# Designing a minibinder against flavodoxin

The target is flavodoxin from Eubacteriales: MKTLIVYATKHGFSEKCSKLLKDKFSGEVVAINIKKDTIPNLSSFDNIIIGGSIYMGKIQKEIIKFCTENLNILKNKKIGLFICGMQKDNIETTLSNSFPVDLLYHASIKEYFGGEFILKNMNVTERFIVKMVAKIKEDVSSISEENINKFTKIMNGL

The starting binder is an 83-residue miniprotein: SKEEKLEEVKEMFKAAKLLRKILKKALKDSSSESLKKQKKKFIKEASKAIKKFGKLIKGGKIDEEELEEIEEIMRRIFLFILQ

Computed backbone of the complex, before any changes:
């Protein structure tokens, strides 16, 4: 069994989640950051996991583009979808805004893995707004190990 | 102090204007009608917050209950943008 993980990350959280996923799959696992890496030939993979961070109510556009451009191939694979963000409200709506409906219907699992604010990873504008509006003075990280374990179990066929 | 609180309100005013600018710029994105509606809603809320902050700054009088209400509006907009 060969698994591909395609992720987009702005502040590193989706990458952290991808590393945790990679450790939980048997067989060959290839993880790529869609914003930095070349996408390998999809035909050689049995499982494809696609996820990333939410920005203004939807996943980063590079992930949306990947899904739409490769929809026909992806519908022939075992698919897992994930999203990351600081709020767990409206997860179903966010998934609908992020992924093509045919892919959502096809996917074996769609899951929310949590989110974080790591102040040093934010630009000057973002840090200003966080401090002034959210009044967050220190890093916050909330990863859902339970949801990651559930996701992995289903993708492994358990 | 009163001077520190007024300065904080002035900084929140700047933040509200920045959030609205970000949302207006993002409205040009070819989003779903659902997301366009959400962006327009938050632009309206940001405009409301900007007006209220301006009033508090000009009046020199800071109503804590009103400030907390505006802060909650700002938090929701911020989390929508950076969720």
């Amino acid at each position: 069994m060969k698994t591909l993980i395609v992720y987009a990350t702005k502040h590193g959280f989706s990458e952290k989640c991808s590393k945790l996923l990679k450790d939980k799959f048997s067989g060959e696992v290839v993880a790529i950051n869609i914003k930095k890496d070349t996408i390998p030939n999809l035909s050689s993979f049995d499982n494809i996991i696609i996820g990333g961070s939410i920005y203004m109510g939807k996943i980063q556009k590079e992930i949306i583009k990947f899904c739409t451009e490769n929809l026909n191939i992806l519908k022939n694979k075992k698919i897992g979808l994930f999203i990351c963000g600081m709020q767990k409200d409206n997860i179903e709506t966010t998934l609908s805004n992020s992924f093509p409906v045919d892919l959502l219907y096809h996917a074996s699992i769609k899951e929310y893995f949590g989110g974080e604010f790591i102040l040093k990873n934010m630009n000057v504008t973002e840090r200003f707004i966080v401090k002034m509006v959210a009044k967050i003075k220190e890093d916050v990280s909330s990863i859902s190990e339970e949801n990651i374990n559930k996701f992995t179990k289903i993708m492994n066929g358990l | 102090s009163k001077e520190e609180k007024l300065e904080e309100v002035k900084e929140m005013f700047k933040a509200a204007k920045l959030l609205r600018k970000i949302l207006k710029k993002a409205l040009k994105d070819s989003s779903s009608e659902s997301l366009k509606k959400q962006k327009k809603k938050f632009i309206k809320e940001a405009s409301k917050a900007i007006k209220k902050f301006g009033k508090l700054i000009k009046g020199g009088k800071i109503d804590e209950e009103e400030l907390e209400e505006i802060e909650e509006i700002m938090r929701r907009i911020f989390l929508f943008i950076l969720q």

All structures and outcomes described here are computational predictions, and none has been confirmed by experiment.

## The binder's first and third helices

The starting binder serves as the template, the best design so far, to which changes are made. The first design combines A15->G in helix 1 with L82->A in helix 3. The model cannot place the template reliably on the target, so neither old residue has known contacts. The design is predicted to bind about as well as the template, and the two smaller residues leave its position unresolved.

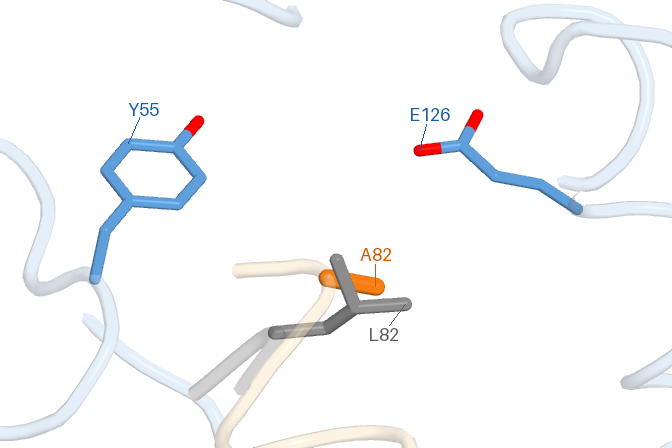
L82->A near the target's Y55 and E126, with the old side chain in gray, the new one in orange and target residues in blue. Throughout, dashed lines are the polar contacts of just the one model drawn; some don't hold up in repeat predictions, and the text doesn't count them.

The next design pairs A15->Y with Q83->Y at the binder's C-terminus, again replacing residues without established partners. Predicted binding is essentially unchanged. Tyrosines offer large surfaces for burial, but neither finds a definite place on the target.

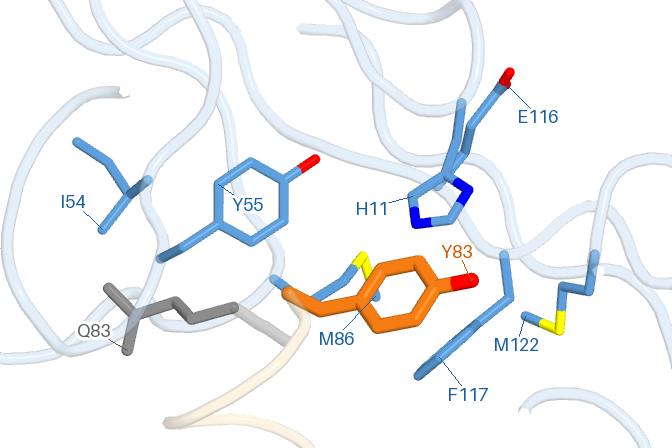
Q83->Y with target residues including I54, Y55, M86 and F117.

R75->I and F80->L both alter helix 3, where the template's contacts are unknown. This design is predicted to bind worse. It gives up a positive charge and an aromatic ring together, and with no trustworthy complex the loss cannot be assigned to either.

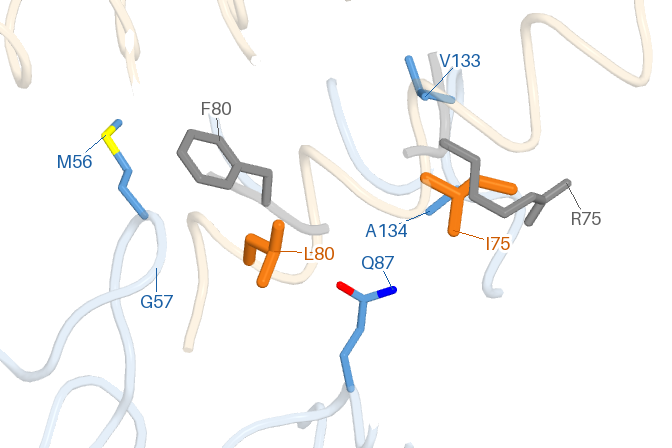
F80->L and R75->I with the target's M56, G57, Q87, V133 and A134.

L19->D replaces a helix 1 leucine with no assigned partner. By the model, the design is less likely to bind. No contacts emerge to explain this, although aspartate is costly to bury and favors helices much less than leucine does.

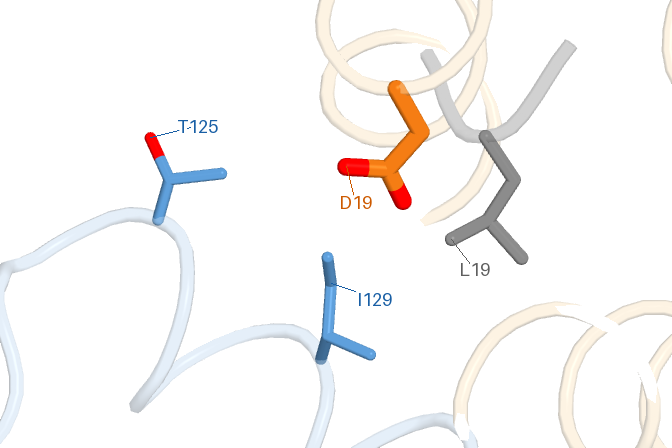
L19->D beside the target's T125 and I129.

M12->L and L82->I exchange one hydrophobic side chain for another at two positions whose contacts are undefined. The result is predicted to bind no better and no worse, and the binding arrangement stays uncertain.

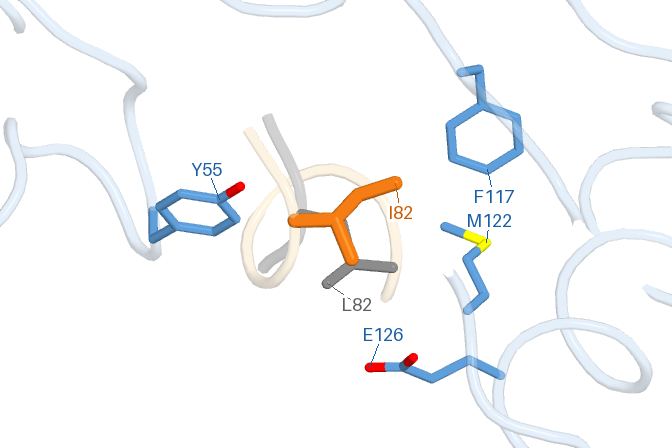
L82->I with the target's Y55, F117, M122 and E126.

E8->A in helix 1 and D29->N in the following loop remove two negative charges, neither with a known partner. The model finds this design about as likely to bind as the template. It still cannot settle where the binder sits.

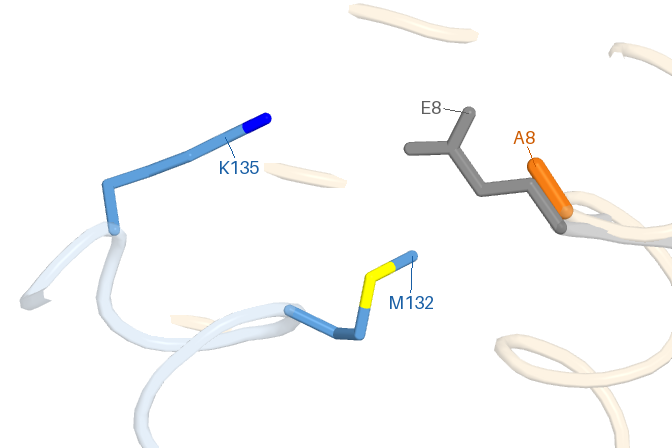
E8->A near the target's M132 and K135.

I22->Q puts a polar amide in place of a helix 1 isoleucine with no identified contact. Predicted binding holds level. The new glutamine grazes the target's M56, a contact probably too slight to matter.

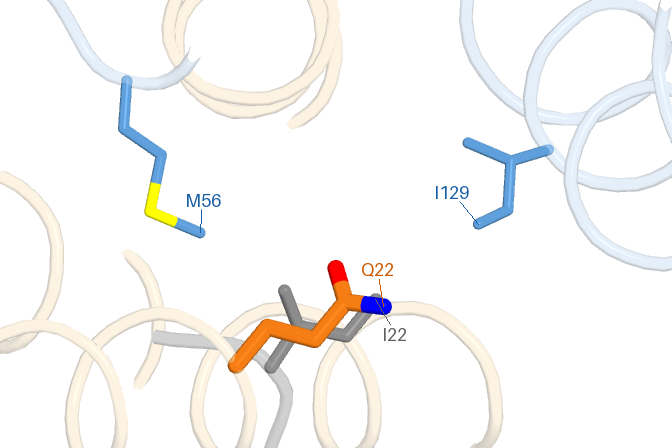
I22->Q with the target's M56 and I129.

E71->K reverses the charge of a helix 3 residue that cannot yet be located against the target. The design is predicted to bind much as before. Because the complex remains ill defined, this says little about which charge the position prefers.

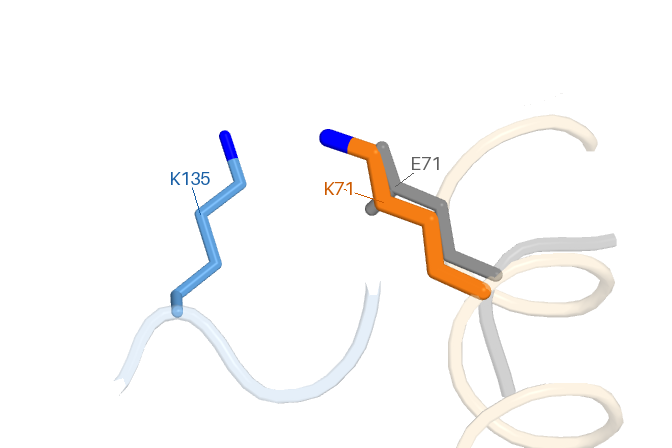
E71->K near the target's K135.

L18->F enlarges a helix 1 side chain whose neighbors on the target are unknown. The design is predicted to bind about equally well. The phenylalanine rests against the target's T125 and I129, so a ring appears to fit here without offering an advantage.

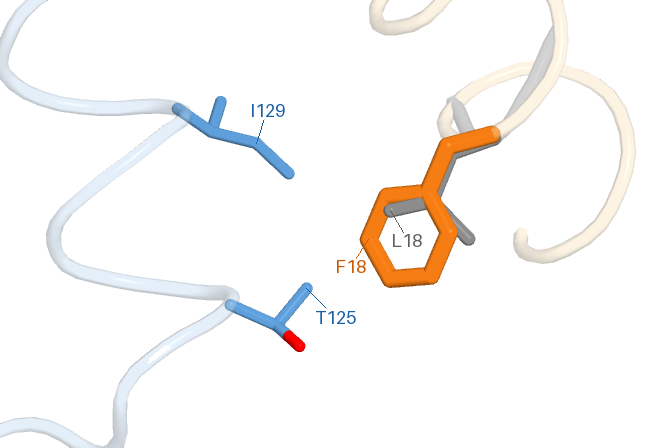
L18->F beside the target's T125 and I129.

F78->Y and L82->N add polar groups to helix 3, at positions without established contacts. By the model, binding is about as likely as before. Neither the hydroxyl nor the amide acquires a dependable partner.

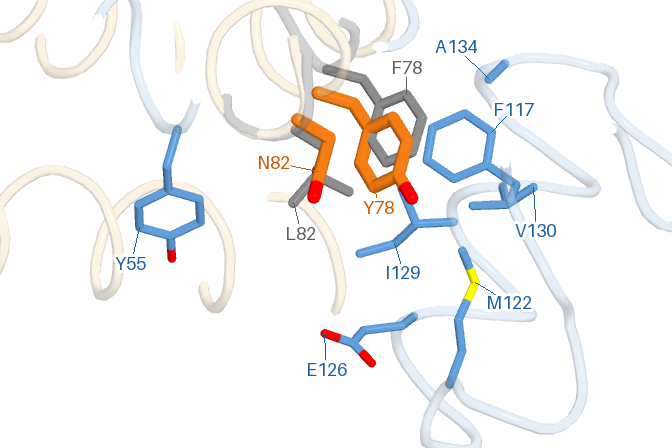
F78->Y and L82->N with target residues including Y55, F117, E126, I129 and V130.

A15->Q and A26->R replace two helix 1 alanines, neither with known contacts, with long polar side chains. This design is predicted to bind more weakly. Its placement is unresolved, so contacts give no explanation, and either change could be responsible.

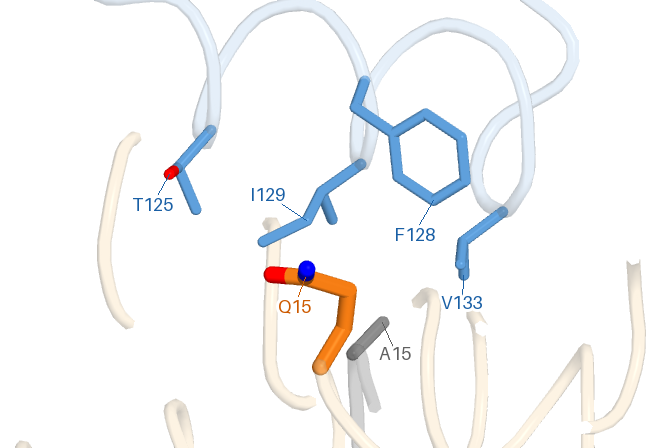
A15->Q with the target's T125, F128, I129 and V133.

L79->T and Q83->H alter the binder's C-terminal end, where the old residues have no defined partners. There is no appreciable change in predicted binding. The binder's T79 meets the target's Q87, and H83 lies against the target's G85, M86 and F117, but these contacts earn no net gain and the template stays as it is.

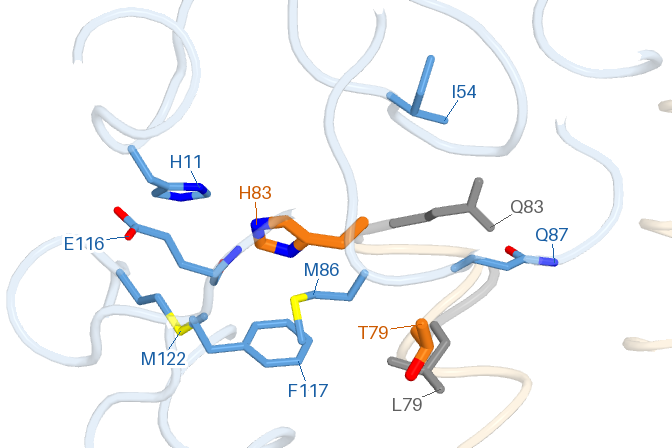
Q83->H and L79->T with target residues including I54, M86, Q87 and F117.

## Around the target's M56 loop

I81->V removes one carbon from a helix 3 residue with no established contacts. The design is predicted to bind better and becomes the template. The valine sits against the target's M56, and the binder now has a defined position. Both side chains are branched and hydrophobic, so the shorter one may simply let the helix settle closer to the loop.

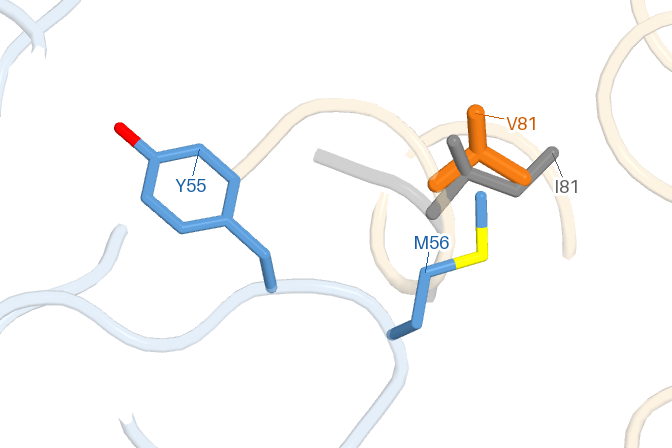
I81->V beside the target's Y55 and M56.

L35->V shortens a helix 2 residue that touches the target's G57, K58 and N97. This design is predicted to bind about as tightly as the template. Valine keeps only the N97 contact. Elsewhere, the binder's S30 loses a backbone hydrogen bond to the target's K58, while the binder's Q83 gains one between its main chain and that of the target's Y55. Gains and losses may roughly cancel, and leucine is retained.

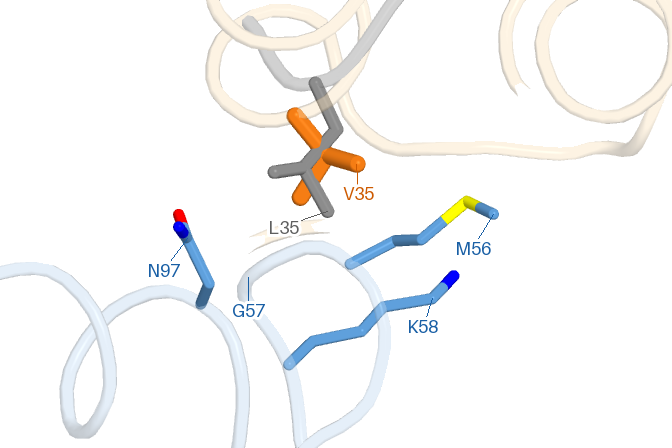
L35->V with the target's M56, G57, K58 and N97.

L23->R changes a helix 1 leucine that only brushes the target's M56. The design is predicted to bind far worse, and the model can no longer place it reliably. So light a contact hardly accounts for the loss. The leucine may instead support the binder's own helical packing beside M56, a role poorly suited to a long, charged side chain.

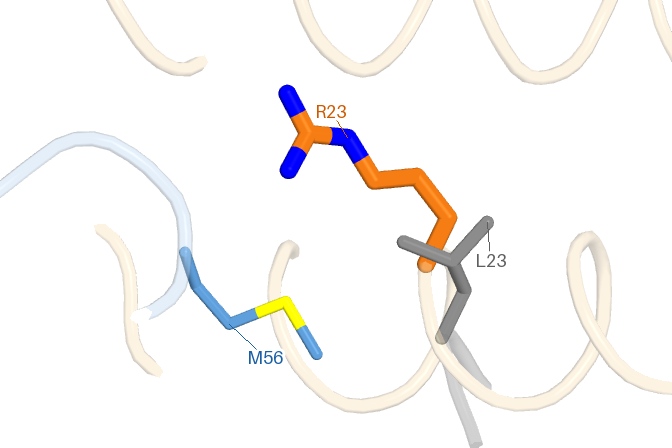
L23->R beside the target's M56.

E8->D is combined with L23->S. In the template, E8 forms a salt bridge with the target's K135, and L23 makes its faint contact with M56. By the model, this design is less likely to bind, and its position again becomes uncertain. Aspartate may be too short for the salt bridge, while serine, like arginine, removes hydrophobic bulk at position 23. The two effects cannot be separated.

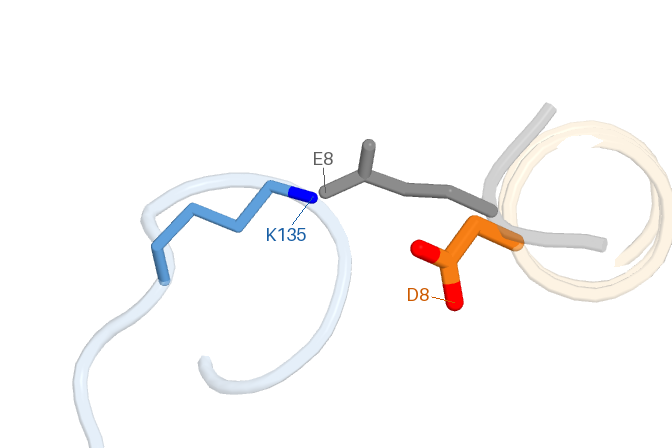
E8->D near the target's K135.

## Along the target's Y55 and its E126 to K135 stretch

F80->W and L82->Y enlarge two helix 3 residues. F80 touches the target's M56 and shares a main-chain hydrogen bond with it, while L82 contacts the target's E126 and I129. The design is predicted to bind far more tightly and becomes the template.

The binder's W80 lacks that hydrogen bond but covers both M56 and G57, and Y82 keeps E126 while trading I129 for Y55. Other contacts shift too. The binder's A15 reaches the target's M132, R75 hydrogen-bonds to the backbone of the target's A134, and F78 moves from the target's V133 to I129. The larger rings plausibly bury more surface and reseat the helix, though neither change can be credited alone.

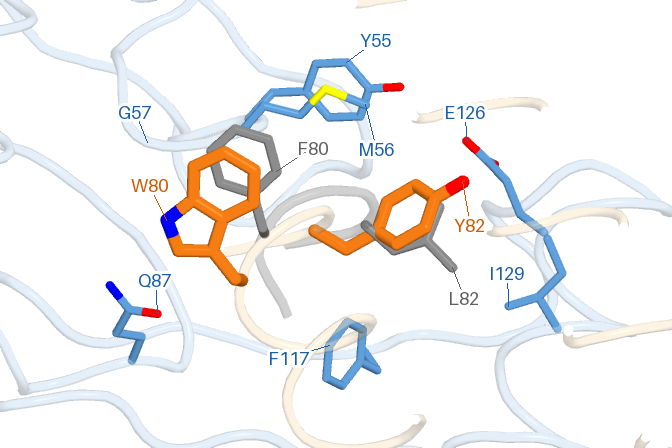
L82->Y and F80->W with target residues including Y55, M56, G57, E126 and I129.

E11->L and M12->E swap the order of charged and hydrophobic residues in helix 1. E11 lies against the target's F128 and M132, and M12 against its M132 and K135. This design is predicted to bind better, and both changes are kept.

The binder's L11 has the same two nonpolar neighbors, which should suit it better than they suit a carboxylate. E12 gives up M132 but forms a salt bridge with K135. The hydrogen bond from the binder's R75 to A134 disappears, apparently outweighed by the paired changes, which match each side chain to the chemistry opposite it.

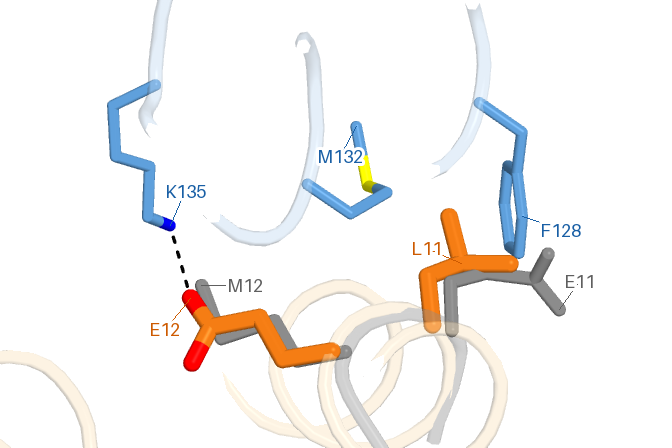
E11->L and M12->E with the target's F128, M132 and K135.

## The assembled interface

The best design overall carries E11->L, M12->E, F80->W, I81->V and L82->Y. It is predicted to bind far better than the starting binder, and its modelled interface is confident.

Its sequence is: SKEEKLEEVKLEFKAAKLLRKILKKALKDSSSESLKKQKKKFIKEASKAIKKFGKLIKGGKIDEEELEEIEEIMRRIFLWVYQ

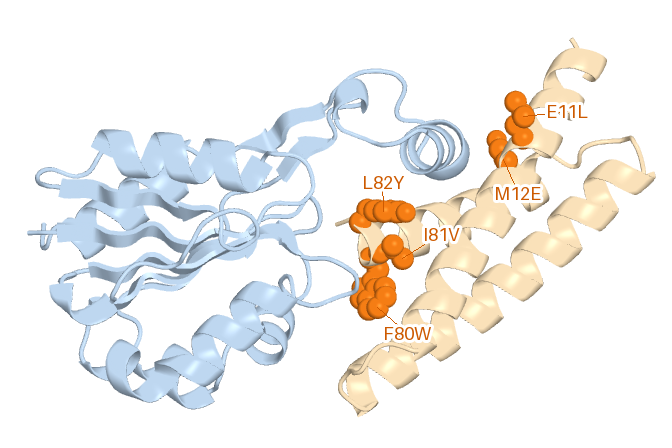
The whole final complex, with the target in pale blue, the binder in pale orange and the side chains that differ from the start as orange spheres.

## What the target wants from a binder

The predictions favor hydrophobic cover for the target's loop around M56. The binder supplies a compact valine at 81, the only change to improve predicted binding on its own, flanked by the large aromatics W80 and Y82. Its A26 also touches M56, and L35 reaches the target's G57, K58 and N97. Backbone hydrogen bonds join the binder's V81, Q83 and S30 to the target's M56, M86 and K58, respectively.

The target's helical face from F128 to A134 also favors nonpolar partners. The binder's L11, A15 and L18 gather around F128, while F78 spans the target's F117, I129, V130, V133 and A134. At the edge of this patch, the target's K135 favors acidic side chains, forming salt bridges with the binder's E8, E12 and E71. Of these, only E12 arises from a beneficial design, and changes at 8 and 71 are neutral while the binder is still poorly placed.

The predictions argue against arginine at binder position 23 and aspartate at 19, and more tentatively against other polar replacements for L23 or a charge facing the target's F128 and M132. The pairs R75->I with F80->L, A15->Q with A26->R, and E8->D with L23->S are also disfavored, although the responsible member of each remains unknown.